# Mutating an antibody Fv against a TonB C-terminal domain-containing protein

Target, from unclassified Bacteroidota: MSMKKLFLIFLLLSSIPVNADKKPLIEDYDEVVATAKTAIQKSIEAPEGELYLFVQENKISGRFEFELTIHEKGLVATVFVKSNEGGSIQSQNKLKDFVKNIKFDFKMPKGKSYKFSYLFNFS

Starting Fv: VH: QVQLQQPGAELVKPGASVKLSCKASGYTFTSYKMHWVKQRPGRGLEWIGRIRPKNGETAYNEKFKSKATLQVDKPSSTAYMQLSSLTSEDSAVYYCARSLSKRFTSMAYWGQGTTLTVSS VL: QAVVTQESALTTSPGETVTLTCRSSTGAVHNGQSVNWVQEKPDHLFTGLIGGENNRVPGVPARFSGSLIGDKAALTITGGQTEDEAIYFCALLLGLERVFGGGTKLTVL

In silico complex, binder last:
Amino acid sequence: MSMKKLFLIFLLLSSIPVNADKKPLIEDYDEVVATAKTAIQKSIEAPEGELYLFVQENKISGRFEFELTIHEKGLVATVFVKSNEGGSIQSQNKLKDFVKNIKFDFKMPKGKSYKFSYLFNFS
Amino acid sequence: QVQLQQPGAELVKPGASVKLSCKASGYTFTSYKMHWVKQRPGRGLEWIGRIRPKNGETAYNEKFKSKATLQVDKPSSTAYMQLSSLTSEDSAVYYCARSLSKRFTSMAYWGQGTTLTVSS
Amino acid sequence: QAVVTQESALTTSPGETVTLTCRSSTGAVHNGQSVNWVQEKPDHLFTGLIGGENNRVPGVPARFSGSLIGDKAALTITGGQTEDEAIYFCALLLGLERVFGGGTKLTVL
Repeated sequence: MSMKKLFLIFLLLSSIPVNADKKPLIEDYDEVVATAKTAIQKSIEAPEGELYLFVQENKISGRFEFELTIHEKGLVATVFVKSNEGGSIQSQNKLKDFVKNIKFDFKMPKGKSYKFSYLFNFS
Repeated sequence: QVQLQQPGAELVKPGASVKLSCKASGYTFTSYKMHWVKQRPGRGLEWIGRIRPKNGETAYNEKFKSKATLQVDKPSSTAYMQLSSLTSEDSAVYYCARSLSKRFTSMAYWGQGTTLTVSS
Repeated sequence: QAVVTQESALTTSPGETVTLTCRSSTGAVHNGQSVNWVQEKPDHLFTGLIGGENNRVPGVPARFSGSLIGDKAALTITGGQTEDEAIYFCALLLGLERVFGGGTKLTVL
């Protein structure tokens, strides 16, 4: 599957199941981080997880620690690479682009942005 | 200094509803979340849900969404849990617990619990 | 549904260090699950010990510490005392829901 097809499928899935007027508001740091990490973990799960499929298609390997900053509308504002063990630069950049385009199914109070680290282990 | 006062016991009949109370003191009531937890003898703990007193926003354990309703009364600094359609499975001790901080919802300070007995 | 697993019972002695563990059926426990350790003493006396990012609740003795060890959350009691005989529960934040483990009965002989 090409990058364009995967991005299109991801964007369609992100927009279809979520109504912006029904997105839950999550205000507490730990609940935001827990909800975001649960969503990421679910996307890694075989056989249907979006990130799982992306990793298989693109042959991504390595252990990557990224720091994500989540924008108040549930979008990823920034992705900072904290470490890369055993991954190619191409793997890192593809994964970083995927993560940057994640759309979470929640919102936060105006003016809030929360950051957390996630270890992506594709060994 | 943080105190959560709960009645010691409630006796109710099957099929009825009950409203359990948790009166808070020693802190700013609207700044911290209130949790509710169920304990049955020999069965450990079940988290029921939590409420944000400032705006009434709730989150529930899926198992309790049709059983429990969390509410607050800000003027009296009191949190409530209503349990509906009571059965013997609802006989338990119920605790309220306050969150650790404004950032973390960990259960830090606990009430002494209310023993609910559902009996014919 | 997610299951949180703890040792059913552990025995220690005064002055010894003991470690209680907490495991999730959903995978390795990570700091984003806001691990919560709670102590139950007789007559339903519950005390929060650890919350947030392994932060001790104010007033809890320094001998209690929380950590992640391998894929589990851990509560370590360094230099345990006889009053530490209790049941210890962990709870993990999974999304917006908290899930308790079955509790560990700690005996101090």

The site was an acidic loop (Ile26 to Asp28) and the helix that began at Tyr29. Antibody residues are marked HC (heavy chain) or LC (light chain) and numbered sequentially along each chain; unmarked residues belong to the target. All structures and binding effects here were model predictions, not experimental findings. Each design was compared with its parent, the best design up to then.

## LC glycine 95 to leucine

LC Gly95, in CDR-L3, hydrogen-bonded to Thr38 through its backbone. The predicted outcome of placing leucine there was essentially no change. Leucine packed against Thr38 but lost the hydrogen bond, perhaps an even trade. The parent kept glycine.

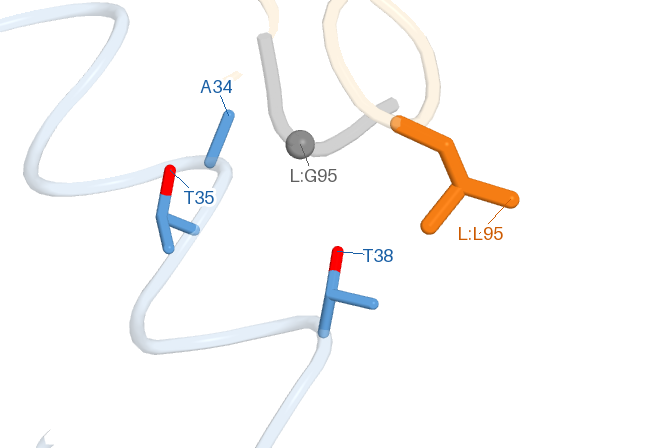
LC glycine 95 to leucine near Ala34, Thr35 and Thr38, with the old side chain gray, the new one orange and the target blue. The close-ups each come from a single predicted structure, whose polar contacts are dashed; the text counts only contacts that most of the models share.

## LC leucine 96 to aspartate

LC Leu96 rested against Ile26 and Glu31. When aspartate was introduced, predicted binding declined sharply. The complex could not be placed reliably, but a carboxylate would probably forfeit hydrophobic contact with Ile26 and repel Glu31. Leucine stayed.

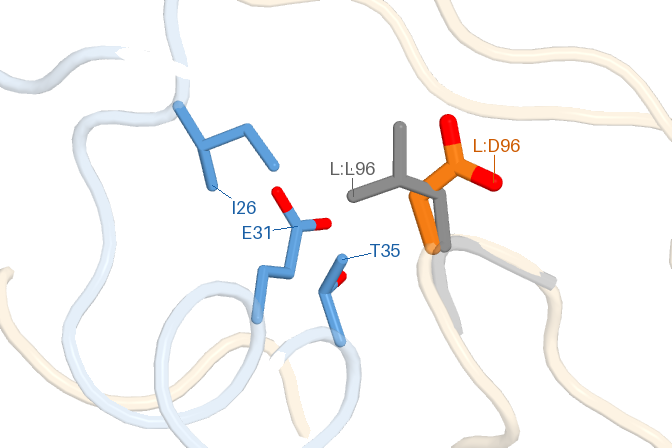
LC leucine 96 to aspartate, laid onto the parent's pose near Ile26, Glu31 and Thr35.

## LC glutamate 53 to lysine

LC Glu53, in CDR-L2, only grazed Tyr29. With lysine there, the modelled complex weakened, and the mutation was dropped. No dependable pose emerged, and the old contact was too slight to explain the loss.

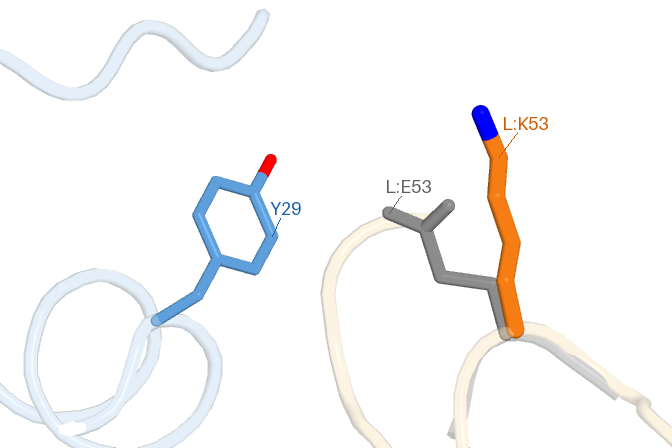
LC glutamate 53 to lysine, laid onto the parent's pose near Tyr29.

## HC serine 106 to lysine

HC Ser106, in CDR-H3, made marginal contact with Asp30. Lysine was evaluated here and hurt predicted binding. Its pose was uncertain; despite the complementary charge, a long side chain may have fitted poorly. Serine stayed.

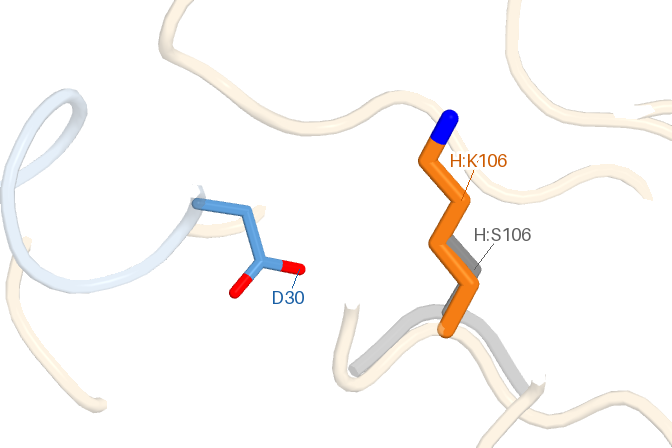
HC serine 106 to lysine beside Asp30.

## HC serine 106 to glycine

The same serine at the edge of Asp30 was next replaced by glycine. The predicted effect on binding was detrimental, and this design was also set aside. Its pose too was unresolved. Bulk could not explain both losses, so serine itself may have helped shape the loop.

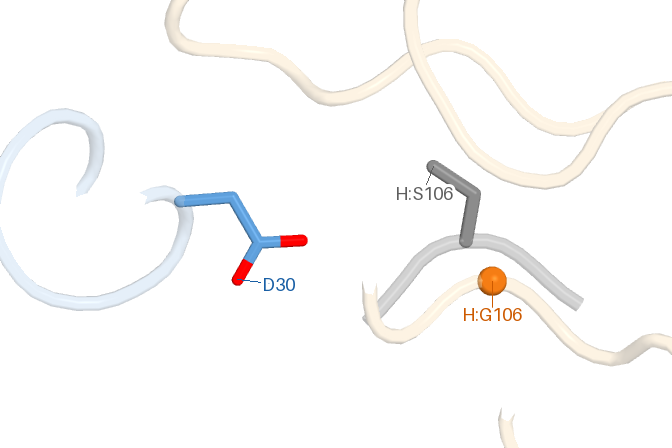
HC serine 106 to glycine beside Asp30.

## LC serine 34 to aspartate

LC Ser34, in CDR-L1, packed against Asp30 and hydrogen-bonded to it. The computed outcome of substituting aspartate was a large loss. No trustworthy pose was found, but exchanging a hydroxyl donor for a carboxylate likely set like charges against each other. Serine was retained.

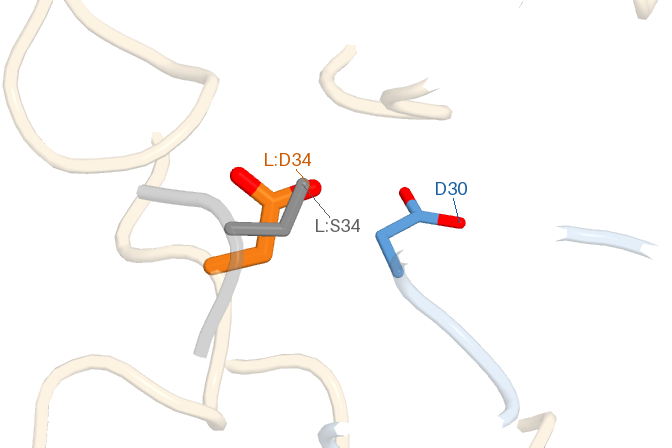
LC serine 34 to aspartate beside Asp30.

## HC lysine 102 to asparagine

HC Lys102, in CDR-H3, lay just within reach of Asp28. When asparagine was introduced, predicted binding improved, and this design became the parent. Asparagine touched Asp28 just as lightly, so the contacts did not explain the gain.

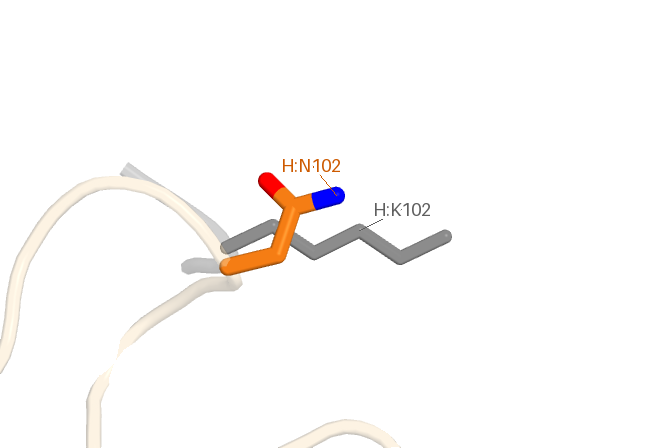
HC lysine 102 to asparagine, with no target residue close enough to be drawn.

## LC leucine 93 to valine

LC Leu93, in CDR-L3, packed against Asp30, Glu31 and Ala34. With valine, the modelled complex remained about as strong as before. The shorter side chain kept only Ala34, and LC Ser34 lost its hydrogen bond to Asp30. LC Arg98 moved its salt bridge from Asp30 to Glu31 and packed there, which may have compensated. The parent kept leucine.

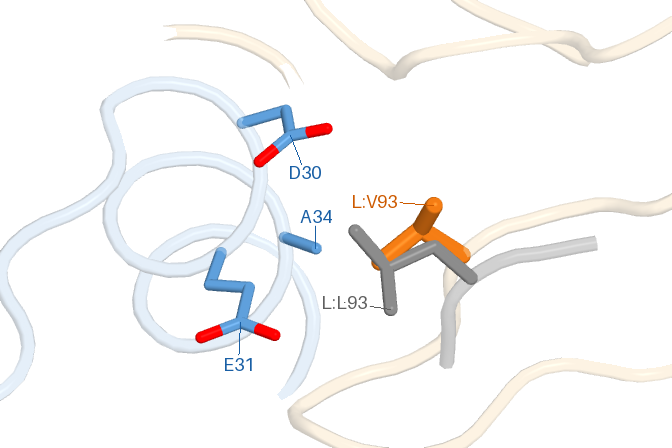
LC leucine 93 to valine near Asp30, Glu31 and Ala34.

## HC lysine 33 to tyrosine

HC Lys33, in CDR-H1, lay against Asp28 and formed a salt bridge with it. Tyrosine was evaluated in its place and hurt predicted binding badly. There was no reliable pose to inspect, but a bulky neutral ring could not have replaced the charge pairing. Lysine stayed.

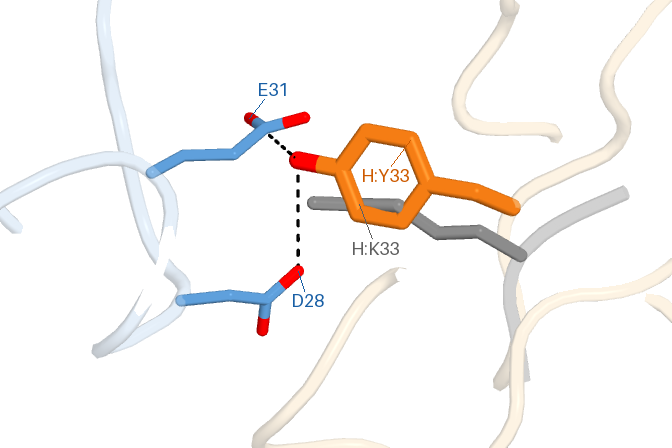
HC lysine 33 to tyrosine near Asp28 and Glu31.

## HC arginine 50 to lysine

HC Arg50, in CDR-H2, formed a salt bridge with Glu31. The predicted effect of lysine on binding was favorable, and this design became the parent.

Lysine paired with both Asp28 and Glu31, and the pose shifted. The backbone of LC Ala28 gained a hydrogen bond to Gln41, and LC Asn31 gained one to Lys37. Meanwhile HC Arg103 lost its backbone hydrogen bond to Tyr29, HC Thr105 stopped packing against Glu31, and HC Glu57 came close to Glu27. The shared salt bridge and wider CDR-L1 contact plausibly outweighed these costs.

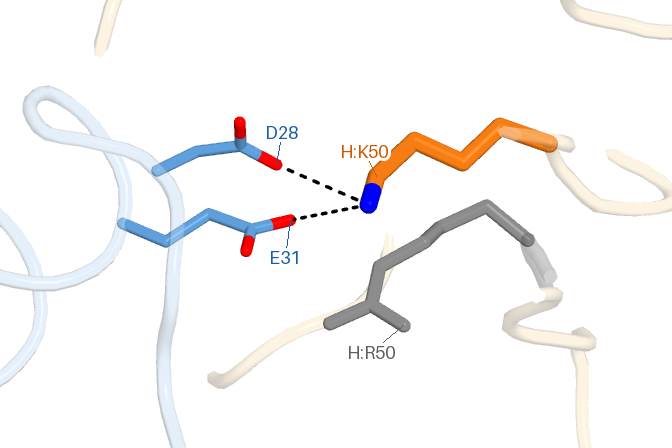
HC arginine 50 to lysine near Asp28 and Glu31.

## HC arginine 103 to phenylalanine

HC Arg103, in CDR-H3, packed against Tyr29 and made a backbone-to-backbone hydrogen bond with Asp30. The predicted outcome of changing it to phenylalanine was a large loss. The ring packed against Tyr29 and Tyr114, and the backbone bond moved to Tyr29. The CDR-L1 bonds to Gln41 and Lys37 disappeared, suggesting that added aromatic packing came at a cost elsewhere. Arginine stayed.

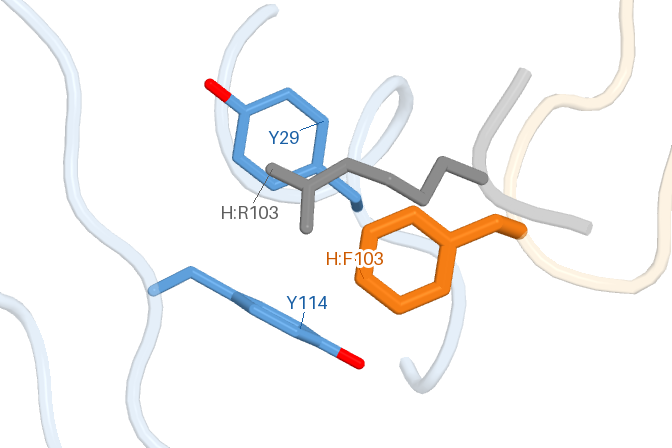
HC arginine 103 to phenylalanine near Tyr29 and Tyr114.

## HC arginine 103 to methionine

The same arginine, contacting Tyr29 and Asp30, was changed to methionine. Predicted binding declined, though less steeply than with phenylalanine. Methionine preserved the local contacts, yet the same CDR-L1 bonds vanished. Both replacements were neutral, so arginine's charge may have helped position the Fv on this acidic surface. The parent was unchanged.

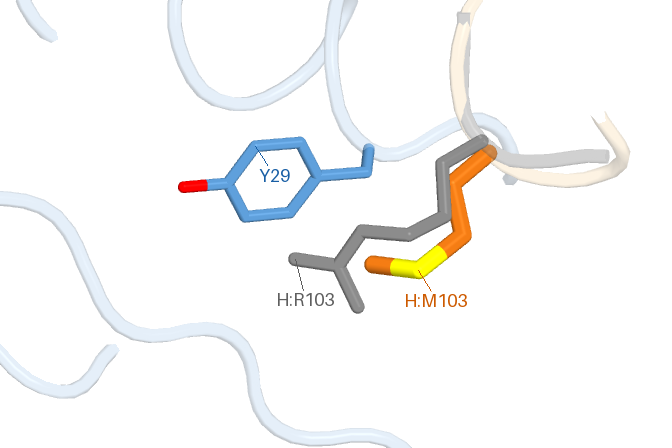
HC arginine 103 to methionine beside Tyr29.

## HC serine 106 to arginine

HC Ser106 still only brushed Asp30 in the current parent. With arginine there, the modelled complex weakened greatly. Arginine formed no salt bridge with Asp30, and LC Leu93 lost its packing against that residue. Together with the lysine and glycine results, this suggested a structural role for serine, which was kept.

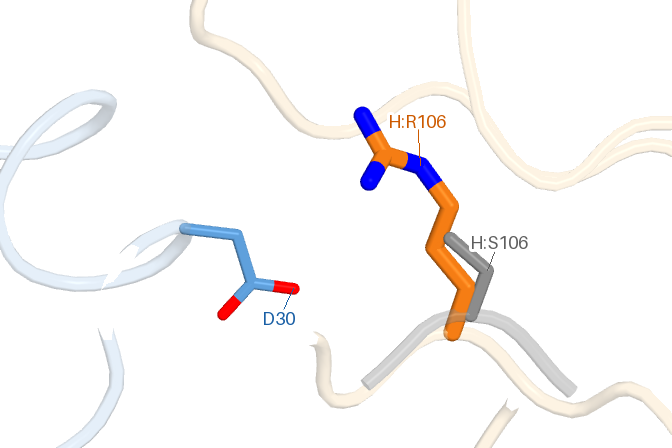
HC serine 106 to arginine beside Asp30.

## HC glutamate 57 to asparagine

HC Glu57, in CDR-H2, sat close to the like-charged Glu27. Asparagine was evaluated here and helped predicted binding. It packed against Glu27 and hydrogen-bonded to it, while HC Asn55 regained the hydrogen bond to Glu27 seen in the starting design. The neutral amide probably turned repulsion into attraction. This design became the parent.

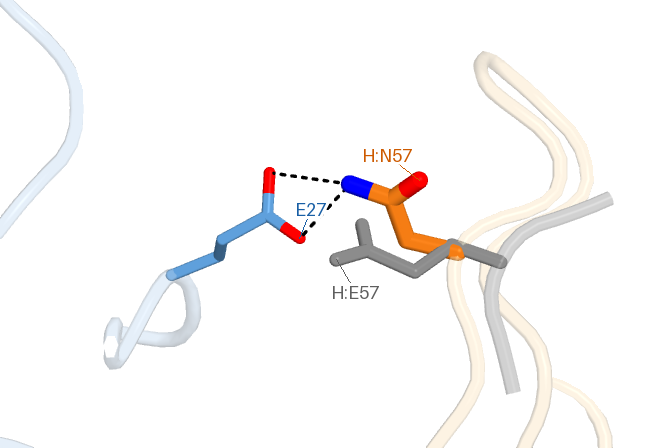
HC glutamate 57 to asparagine beside Glu27.

## LC glutamine 33 to histidine

LC Gln33, in CDR-L1, lightly touched Ala34 and Thr38. The predicted effect of histidine on binding was strongly detrimental. Histidine grazed only Thr38. LC His30 traded packing against Ala34 for Thr38, and LC Arg98 gained a salt bridge with Glu31. LC Ala28 lost its bond to Gln41, and HC Asn57 its packing against Glu27. The ring may have unsettled CDR-L1 and, through it, the wider interface. Glutamine stayed.

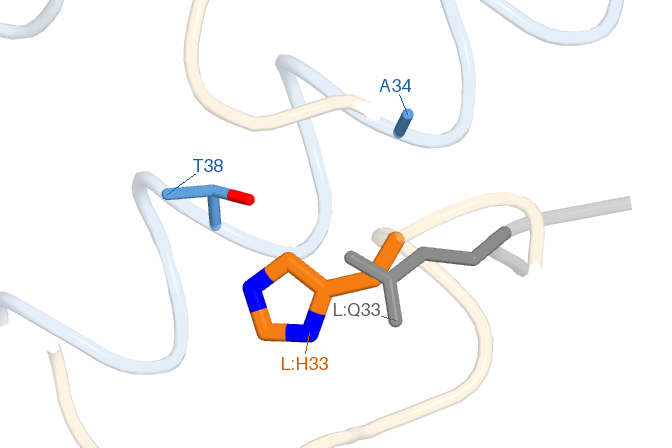
LC glutamine 33 to histidine near Ala34 and Thr38.

## The final design

The best design combined HC lysine 102 to asparagine, HC arginine 50 to lysine and HC glutamate 57 to asparagine. It was predicted to bind far better than the starting Fv, with moderate confidence in the modelled interface.

Final Fv: VH: QVQLQQPGAELVKPGASVKLSCKASGYTFTSYKMHWVKQRPGRGLEWIGKIRPKNGNTAYNEKFKSKATLQVDKPSSTAYMQLSSLTSEDSAVYYCARSLSNRFTSMAYWGQGTTLTVSS VL: QAVVTQESALTTSPGETVTLTCRSSTGAVHNGQSVNWVQEKPDHLFTGLIGGENNRVPGVPARFSGSLIGDKAALTITGGQTEDEAIYFCALLLGLERVFGGGTKLTVL

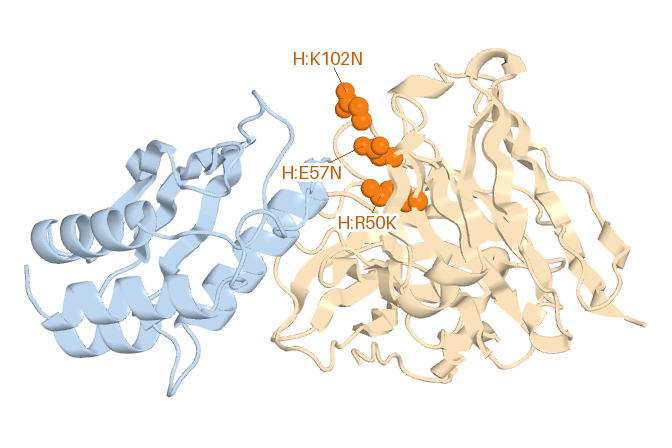
The whole final complex, with the target pale blue, the Fv pale orange and side chains that differ from the start as orange spheres.

## What this target wanted from a binder

The predictions favored well-placed positive charges and hydrogen-bond donors around the acidic residues. HC Lys33, Lys50 and Arg52 together paired with Glu27, Asp28 and Glu31, while the neutral amides of HC Asn55 and Asn57 bonded to Glu27. Asp30 was held by HC Thr105, LC Ser34 and LC Arg98.

Against Tyr29, beside HC Phe104, arginine was preferred to hydrophobic residues at HC 103. Aliphatic side chains suited LC 96, against Ile26, and LC 93, where leucine and valine fared similarly. Farther along the helix, LC Ala28, His30 and Asn31 supplied polar contacts to Lys37, Thr38 and Gln41.

The predictions disfavored carboxylates facing Glu27, Asp30 or Glu31, and the rings tried at HC 33 and LC 33. Positive charge was no general remedy: adding it at LC 53 or HC 106 hurt, and asparagine beat lysine at HC 102. Even lightly contacting residues, notably HC Ser106 and LC Gln33, appeared worth preserving.